# Tuning a minibinder against the UPF0102 protein COT97_00135

A surface that mixes oily side chains with charged ones sets a binder a double problem: it has to cover the nonpolar groups snugly without stranding the charges beside them. The site on COT97_00135, a UPF0102 protein from Candidatus Falkowbacteria, is such a surface. Isoleucines and a tryptophan sit among lysines on a helix, while neighbouring strands and a loop offer leucine, valine and arginine.

The target sequence, which may be one domain of the protein: MSNIKKKIGNWGEENAARFLINRGYAIVQKNYHSRYGEIDIICTKDDELIFVEVKTRRQGGLGSGEESVDYKKRQKIRLTIEDYLQKHETKGFPQFDVIVIELNGVKQKINHYRSVEI

The starting design, a helical minibinder of 93 residues: NEEEENEEENEEMRLLIELVVAELIGIVNYEGGEGIEEKFNDFLEDLKKVVGEGKAERIVSSLKRLRKEDRKELEKVASIIIDALYDKADALQ

In silico complex, binder last:
């Protein structure tokens, strides 16, 4: 993967983290790695432990399909969440969220999809 | 081979343009003063790779001034730059 793709991802994750903090979330960790995969952001709010996938895209349509995570990725995310829970004493029920940052002209729109099935 | 290298270079440029557009949008929508200098520095270094050092420096200098003096004009100028960057990326296809 090119260094540029990594920079785009880092930009998106920073933006999403600021969005979450401004809404009362506490960031626990960014870029959690397991042997199965990665989680972009882990955060908490209201006794929920939330695992977040961040996507950045140009000129989003109104489609909901791009908010979904394909089967292979869902499996990796599920295993990585399980890995985290085995290694950390945690409170609250795990929840998987997706944040989509849509870029349209000079505007950004951040969509937060809660409790996405995996 | 040369054809595969050219397509890889074009894809890398399209990704770089995507990054540069995102960085500019971030600057336009950034409301604080703390940390903005680092964002401009990242944007400048990446923009140089797209439009060249001299032009990138002039663009960033203008954007810094507009951000301080006229946020509405900042948005207009940024919009023009974004359109030009996307046009460049589209021409690579």
């Amino acid at each position: 993967m090119s260094n540029i793709k990594k920079k785009i991802g880092n930009w998106g994750e920073e933006n999403a983290a600021r969005f979450l903090i401004n809404r009362g979330y506490a960031i626990v960790q960014k870029n959690y790695h397991s042997r199965y995969g990665e989680i972009d952001i882990i955060c908490t709010k209201d006794d929920e432990l939330i695992f977040v996938e961040v996507k950045t895209r140009r000129q989003g349509g109104l489609g909901s399909g791009e908010e979904s995570v394909d089967y292979k990725k869902r499996q990796k995310i599920r295993l990585t969440i399980e890995d985290y829970l085995q290694k950390h004493e945690t409170k609250g029920f795990p929840q998987f969220d997706v944040i989509v940052i849509e870029l349209n002209g000079v505007k950004q729109k951040i969509n937060h999809y809660r409790s996405v099935e995996i | 081979n040369e054809e595969e290298e050219n397509e890889e270079e074009n894809e890398e440029m399209r990704l770089l343009i995507e990054l540069v557009v995102a960085e500019l949008i971030g600057i336009v929508n950034y409301e604080g003063g703390e940390g903005i200098e680092e964002k401009f520095n990242d944007f400048l270094e990446d923009l140089k790779k797209v439009v060249g050092e001299g032009k990138a420096e002039r663009i960033v200098s203008s954007l810094k001034r507009l951000r301080k003096e006229d946020r509405k004009e900042l948005e207009k100028v940024a919009s023009i730059i974004i359109d030009a960057l996307y046009d460049k990326a589209d021409a690579l296809q």

All structures here are computed, and each verdict rests on a predicted interface score, with no affinity measured. Every trial alters the binder and is compared with the current lead, the best design up to that point.

At the outset, the binder's first helix lies across target I4, K5, I8 and W11 and reaches the target stretch from L103 to Q108. Its second helix supplies salt bridges, and its fourth meets target R58, V106 and K107.

## Trial 1: E75F and A78G

Together, E75F and A78G in the fourth helix are predicted to impair binding. Binder E75 forms a salt bridge with target K107, which F75 gives up to rest against target V106. Position 78 only grazes that valine, whether as alanine or glycine. The salt bridge from binder K39 to target E14 also disappears. Either the lost charge pairing or glycine's poor fit in a helix could be responsible.

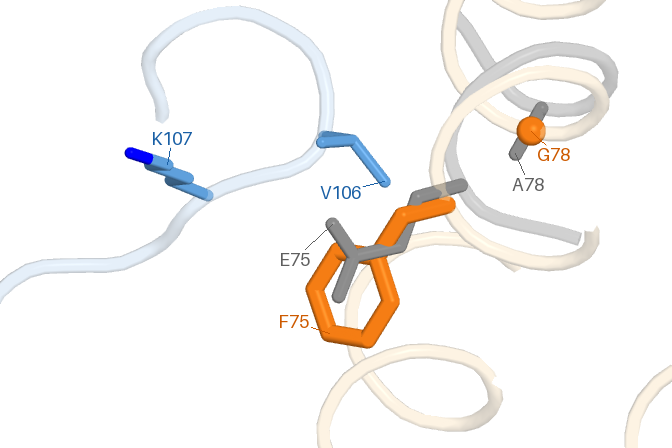
E75F and A78G beside target V106 and K107, with old side chains in gray, new ones in orange and target residues in blue. The close-ups each come from a single predicted structure, whose polar contacts are dashed; the text goes by what most predictions agree on, which may be fewer bonds.

## Trial 2: N6Q

N6Q leaves the score essentially unchanged. Neither amide, early in the first helix, makes lasting contact with the target, so the extra methylene probably has nothing to act on. The starting design remains the current lead.

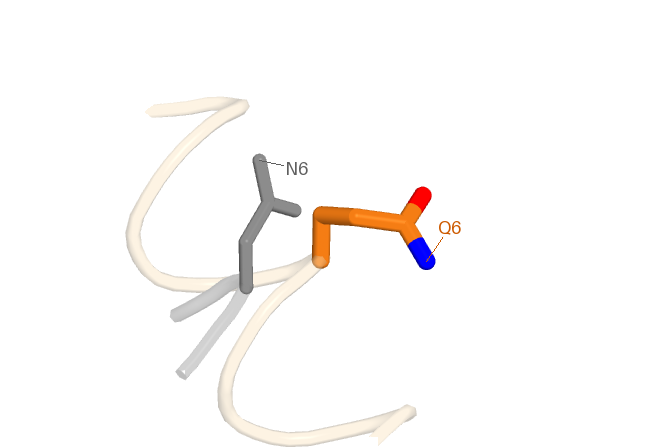
N6Q, with no target residue near enough to be drawn.

## Trial 3: L16M and D46S

The pair L16M and D46S makes no clear difference to predicted binding and is not kept. Methionine in the first helix leans on target I4 as leucine does. In the second helix, serine drops the salt bridge that binder D46 makes with target K7. That bridge appears dispensable, unless the methionine compensates for it.

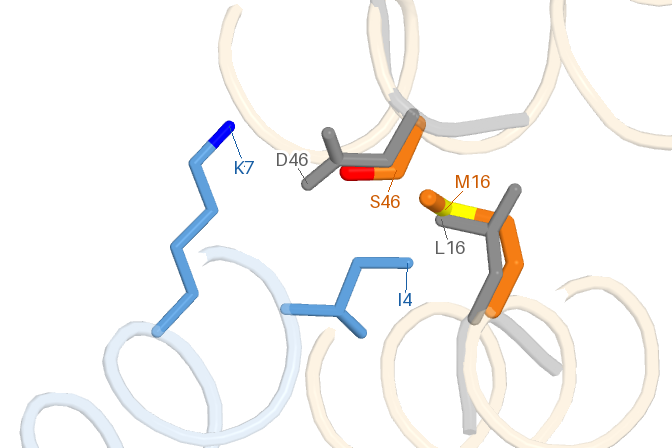
L16M and D46S with target I4 and K7.

## Trial 4: L19I

L19I is far inferior by the score. Both isomers touch target I4, K7 and I8 from the first helix, although binder L16 now loses target I4. The contacts alone hardly explain so large a drop. Isoleucine branches at the beta carbon, close to the backbone, and may fit this space between helices less well than leucine.

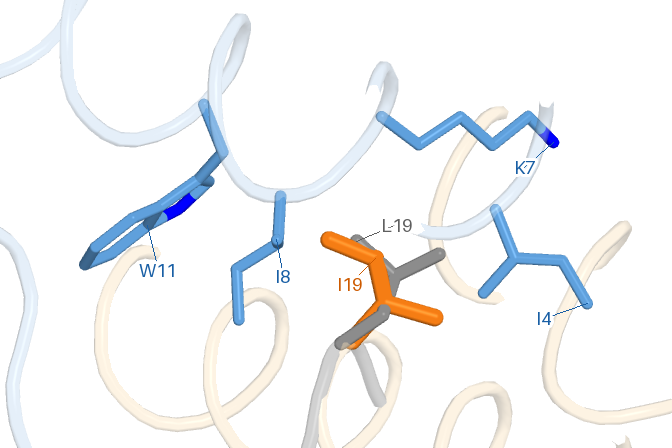
L19I among target I4, K7, I8 and W11.

## Trial 5: I25Q

I25Q is predicted to impair binding severely. Binder I25, late in the first helix, nestles against target L103, G105 and V106. Glutamine still reaches L103 and V106, adds Q108 and hydrogen-bonds to the backbone of target K107. Elsewhere, binder N29, Y30 and K39 lose contacts with target Q108, R18 and E14, respectively. The new hydrogen bond seems a poor return for putting a long, polar side chain in place of a compact, nonpolar one.

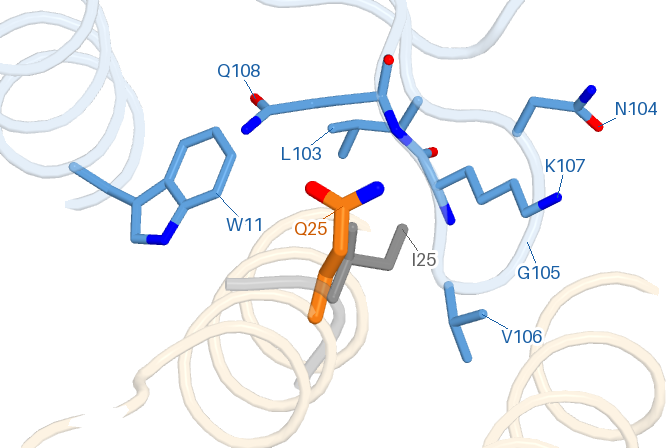
I25Q with target W11 and the stretch from L103 to Q108.

## Trial 6: I25M

With I25M, the design falls far below the current lead by the score. The model can no longer place the binder reliably, so there are no new contacts to compare with isoleucine's hold on target L103, G105 and V106. Methionine is nonpolar but long and flexible, which suggests that shape matters here as well as polarity.

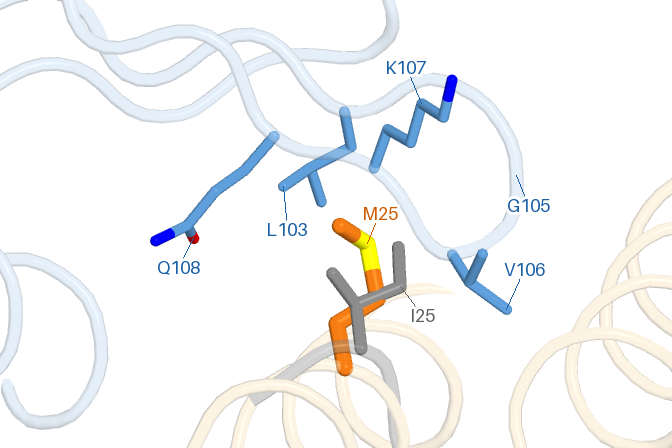
I25M near target L103, G105, V106, K107 and Q108.

## Trial 7: I82T

I82T, in the fourth helix, is predicted to impair binding. Isoleucine lies against target V106, whereas threonine touches target G105 and binder S79 picks up the valine. Binder N29 and Y30 also part from target Q108 and R18. The smaller, hydroxyl-bearing side chain probably makes a poorer cover for this nonpolar part of the loop.

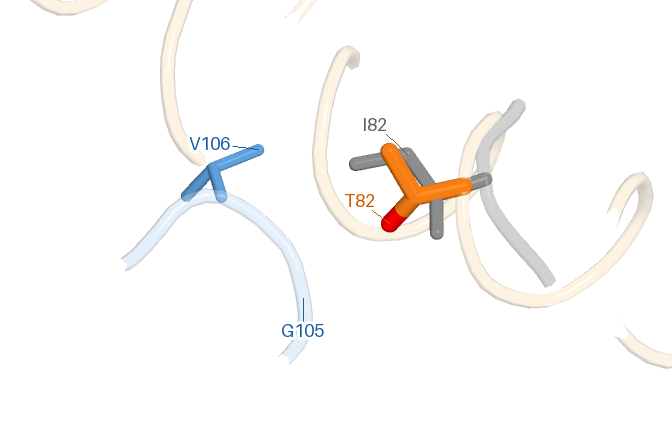
I82T beside target G105 and V106.

## Trial 8: G33D

G33D is superior by the score and becomes the current lead. Neither residue at this binder loop position has a steady partner on the target, and binder L16 even loses target I4, so the contacts do not explain the gain. Aspartate might stiffen the loop or complement the site's positive charge from a distance.

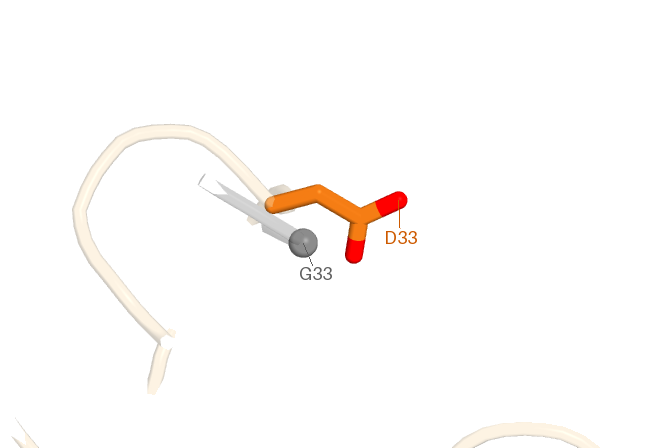
G33D, with no target residue within drawing range.

## Trial 9: E12Y and L19T

Combining E12Y and L19T in the first helix is predicted to impair binding sharply. In the current lead, binder E12 touches target M1, and tyrosine extends this to target I4. Threonine keeps target I4 and K7 but loses I8, as does binder E18. A new salt bridge from binder D90 to target R58 does not rescue the design. The changes are not separated, but a second beta-branched replacement for L19 that leaves I8 less covered is a plausible cause.

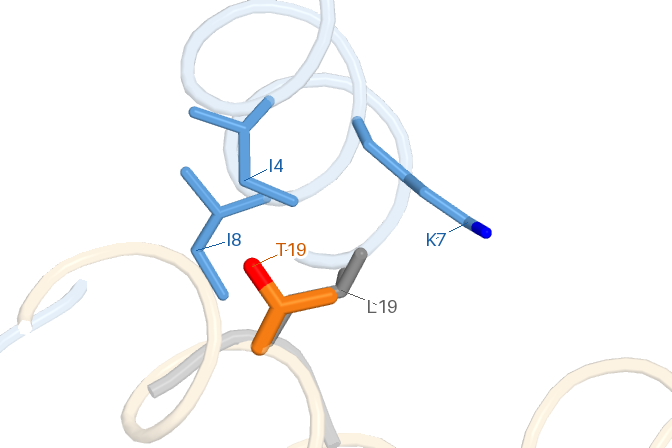
L19T with target I4, K7 and I8.

## Trial 10: I25M and G26W

I25M paired with G26W is greatly inferior by the score. In the current lead, binder I25 touches target L103, G105, V106 and Q108, while G26 just brushes target W11. The variant yields no trustworthy binding arrangement. Tryptophan may crowd the interface, but I25M alone has a similar effect in trial 6, so G26W cannot be judged separately.

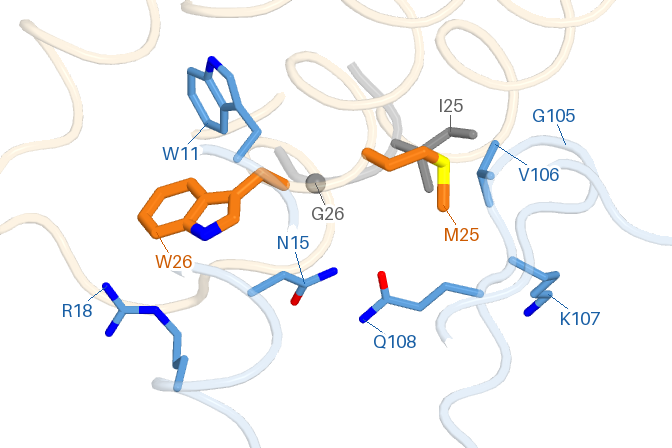
I25M and G26W near target W11, N15, R18 and G105 to Q108.

## Trial 11: I25E

Predicted binding is heavily impaired by I25E. Isoleucine's fit around target L103 and V106 gives way to a complex too uncertain to interpret. Glutamate is long, like glutamine and methionine, and would also bring a charge that is costly to bury against these hydrocarbon side chains.

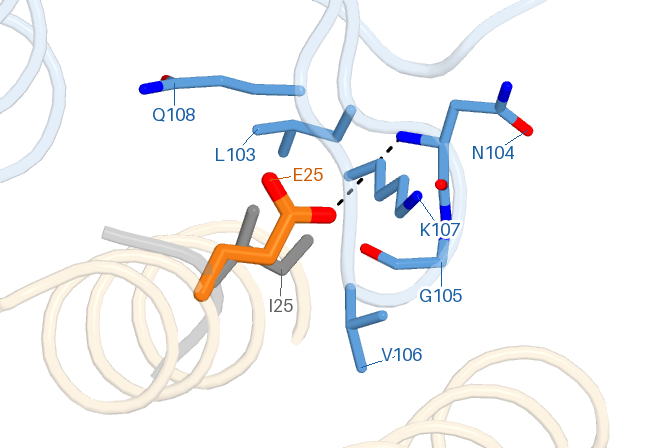
I25E alongside target L103 to Q108.

## Trial 12: N6D

By the score, N6D is level with the current lead and is set aside. Aspartate, like asparagine and glutamine, finds no regular target partner here. This position seems indifferent to modest shifts in length or charge.

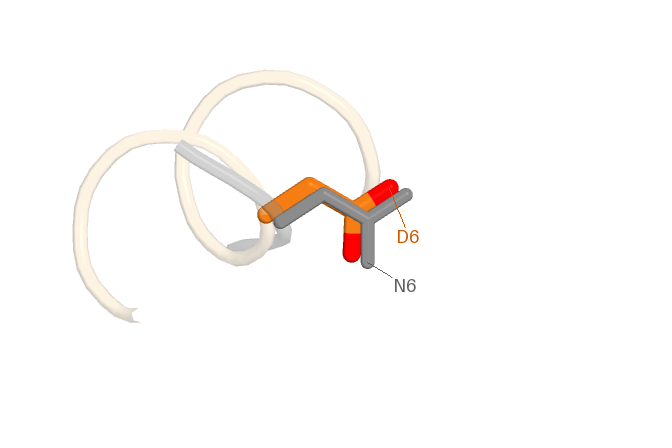
N6D, with no target residue close enough to show.

## Trial 13: A22G

A22G is predicted to impair binding by a wide margin. Binder A22 presses against target W11 and hydrogen-bonds to it through the backbone. Glycine preserves the hydrogen bond but loses the packing. The missing methyl likely leaves a gap beside the indole ring, and glycine may also loosen the first helix.

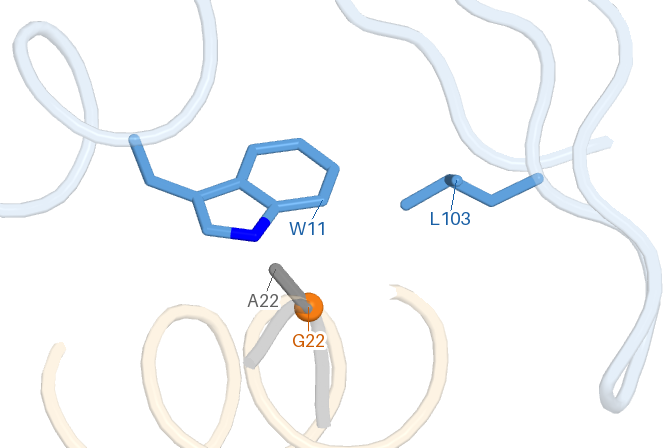
A22G next to target W11 and L103.

## Trial 14: Y86W

Y86W is predicted to improve binding and joins G33D in the current lead. Both aromatic residues lie against target R58 from the fourth helix, but the broader indole may offer arginine a better surface for stacking and cation–π interaction. Binder D90 gains a salt bridge to the same arginine. The first helix adjusts too: binder A22 reaches target L103, binder I25 trades target G105 for K107, and binder L15 and N29 lose target I4 and Q108, respectively.

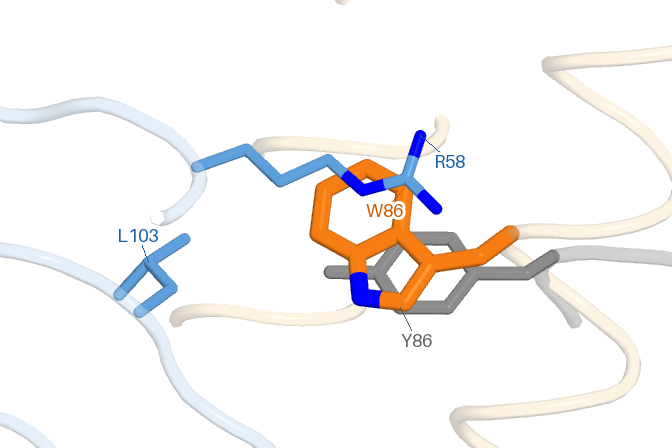
Y86W with target R58 and L103.

## Trial 15: E18F and I25V

The design with E18F and I25V is superior by the score, and both changes are carried forward. Binder E18 touches only target I8, while phenylalanine spans I8, T56, R57, R58 and L103, linking the target's helix to its strands. Valine keeps target V106 and gains Q108, but lets go of L103 and K107. The ring's wider coverage is an attractive explanation, although neither change is tested alone. Valine shares isoleucine's compact, beta-branched shape, which may be why it is tolerated.

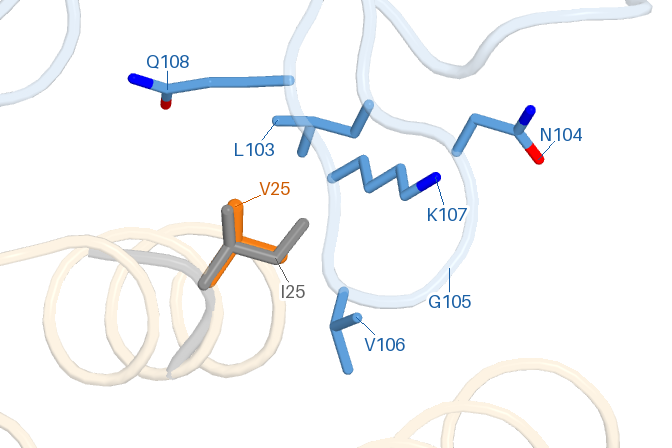
I25V beside target L103 to Q108.

## Trial 16: K49Y

K49Y has no appreciable effect on predicted binding and is not adopted. Binder K49, in the second helix, sits near the like charge of target K7. Tyrosine removes that pairing but forms no lasting contact. Any repulsion is probably mild, perhaps because water screens it.

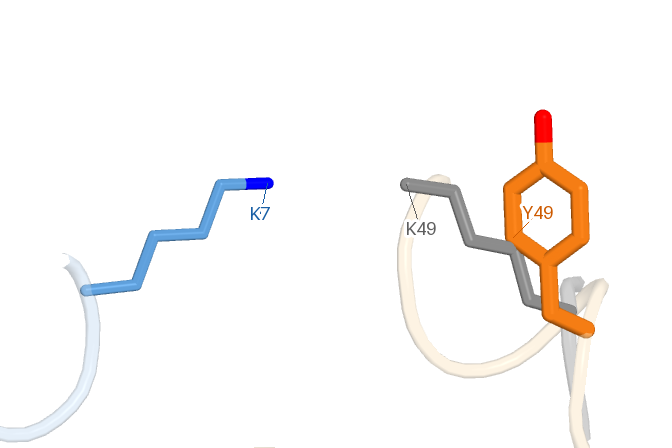
K49Y near target K7.

## Trial 17: F18I and D46Y

F18I with D46Y is inferior by the score. Isoleucine retains target I8 but surrenders T56, R57, R58 and L103, although binder V21 picks up the leucine. Tyrosine replaces the salt bridge to target K7 with packing, and binder K39 loses its bridge to target E14. Since trial 3 tolerates losing the K7 bridge, the missing ring is the likelier cause, though D46Y may contribute.

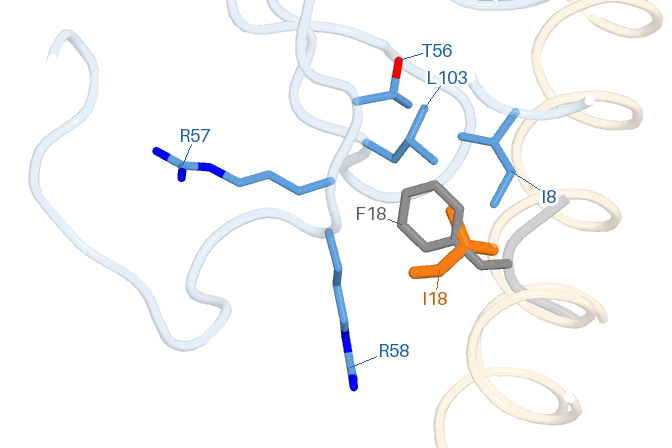
F18I with target I8, T56, R57, R58 and L103.

## Trial 18: L15A

L15A scores about the same as the current lead, which stays in place. Binder L15 rests on target M1 and K5, whereas alanine only skims target M1, I4 and I8. This packing near the target's N-terminus appears to contribute little.

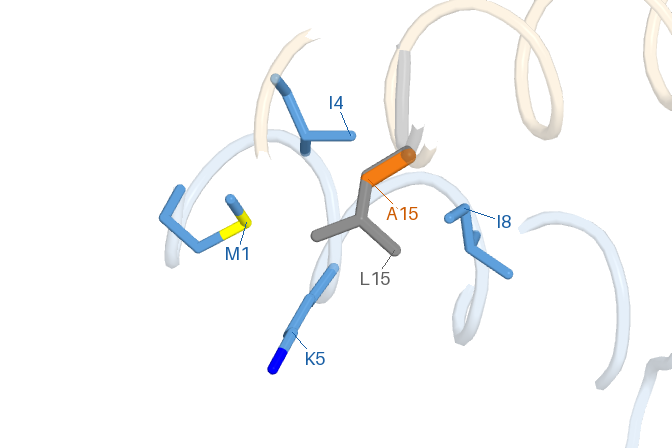
L15A with target M1, I4, K5 and I8.

## What this target wants

The best design overall comes from trial 15 and carries E18F, I25V, G33D and Y86W. It is far superior to the starting design by the score, and its interface is predicted with confidence.

Its sequence: NEEEENEEENEEMRLLIFLVVAELVGIVNYEGDEGIEEKFNDFLEDLKKVVGEGKAERIVSSLKRLRKEDRKELEKVASIIIDALWDKADALQ

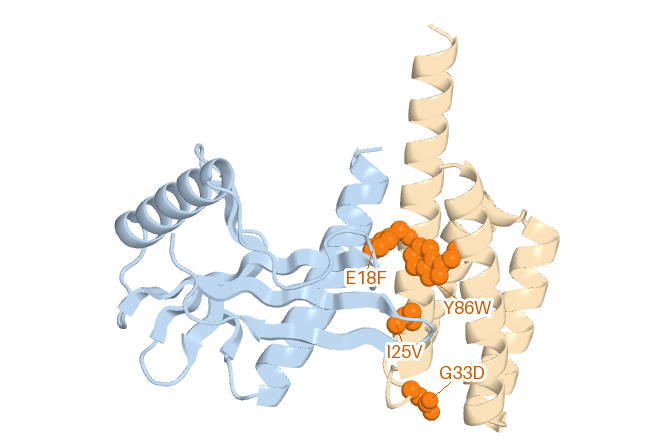
The whole final complex, with the target in pale blue, the binder in pale orange and side chains that differ from the start as orange spheres.

The predictions favor a closely fitted, nonpolar face on the binder's first helix. They prefer leucine at 19 against target I4, K7 and I8, alanine at 22 against target W11, and a compact, branched isoleucine or valine at 25 against target V106. Binder I82 covers that same target loop from the fourth helix.

The best-scoring design also sets aromatic rings against target R58: binder W86, flanked by the D90 salt bridge, and binder F18, which reaches across to target I8 and L103. The evidence for F18 comes only from paired changes. Aspartate at binder position 33 is favored for reasons the contacts leave open.

The predictions argue against beta-branched replacements at binder position 19, glycine at 22, long or polar side chains at 25, threonine at 82, and the E75F and A78G pair. Binder positions 6, 15 and 49 tolerate the changes tried, as does the L16M and D46S pair. Overall, side-chain shape at the centre of the interface appears to matter more than the charge pairings around target K7.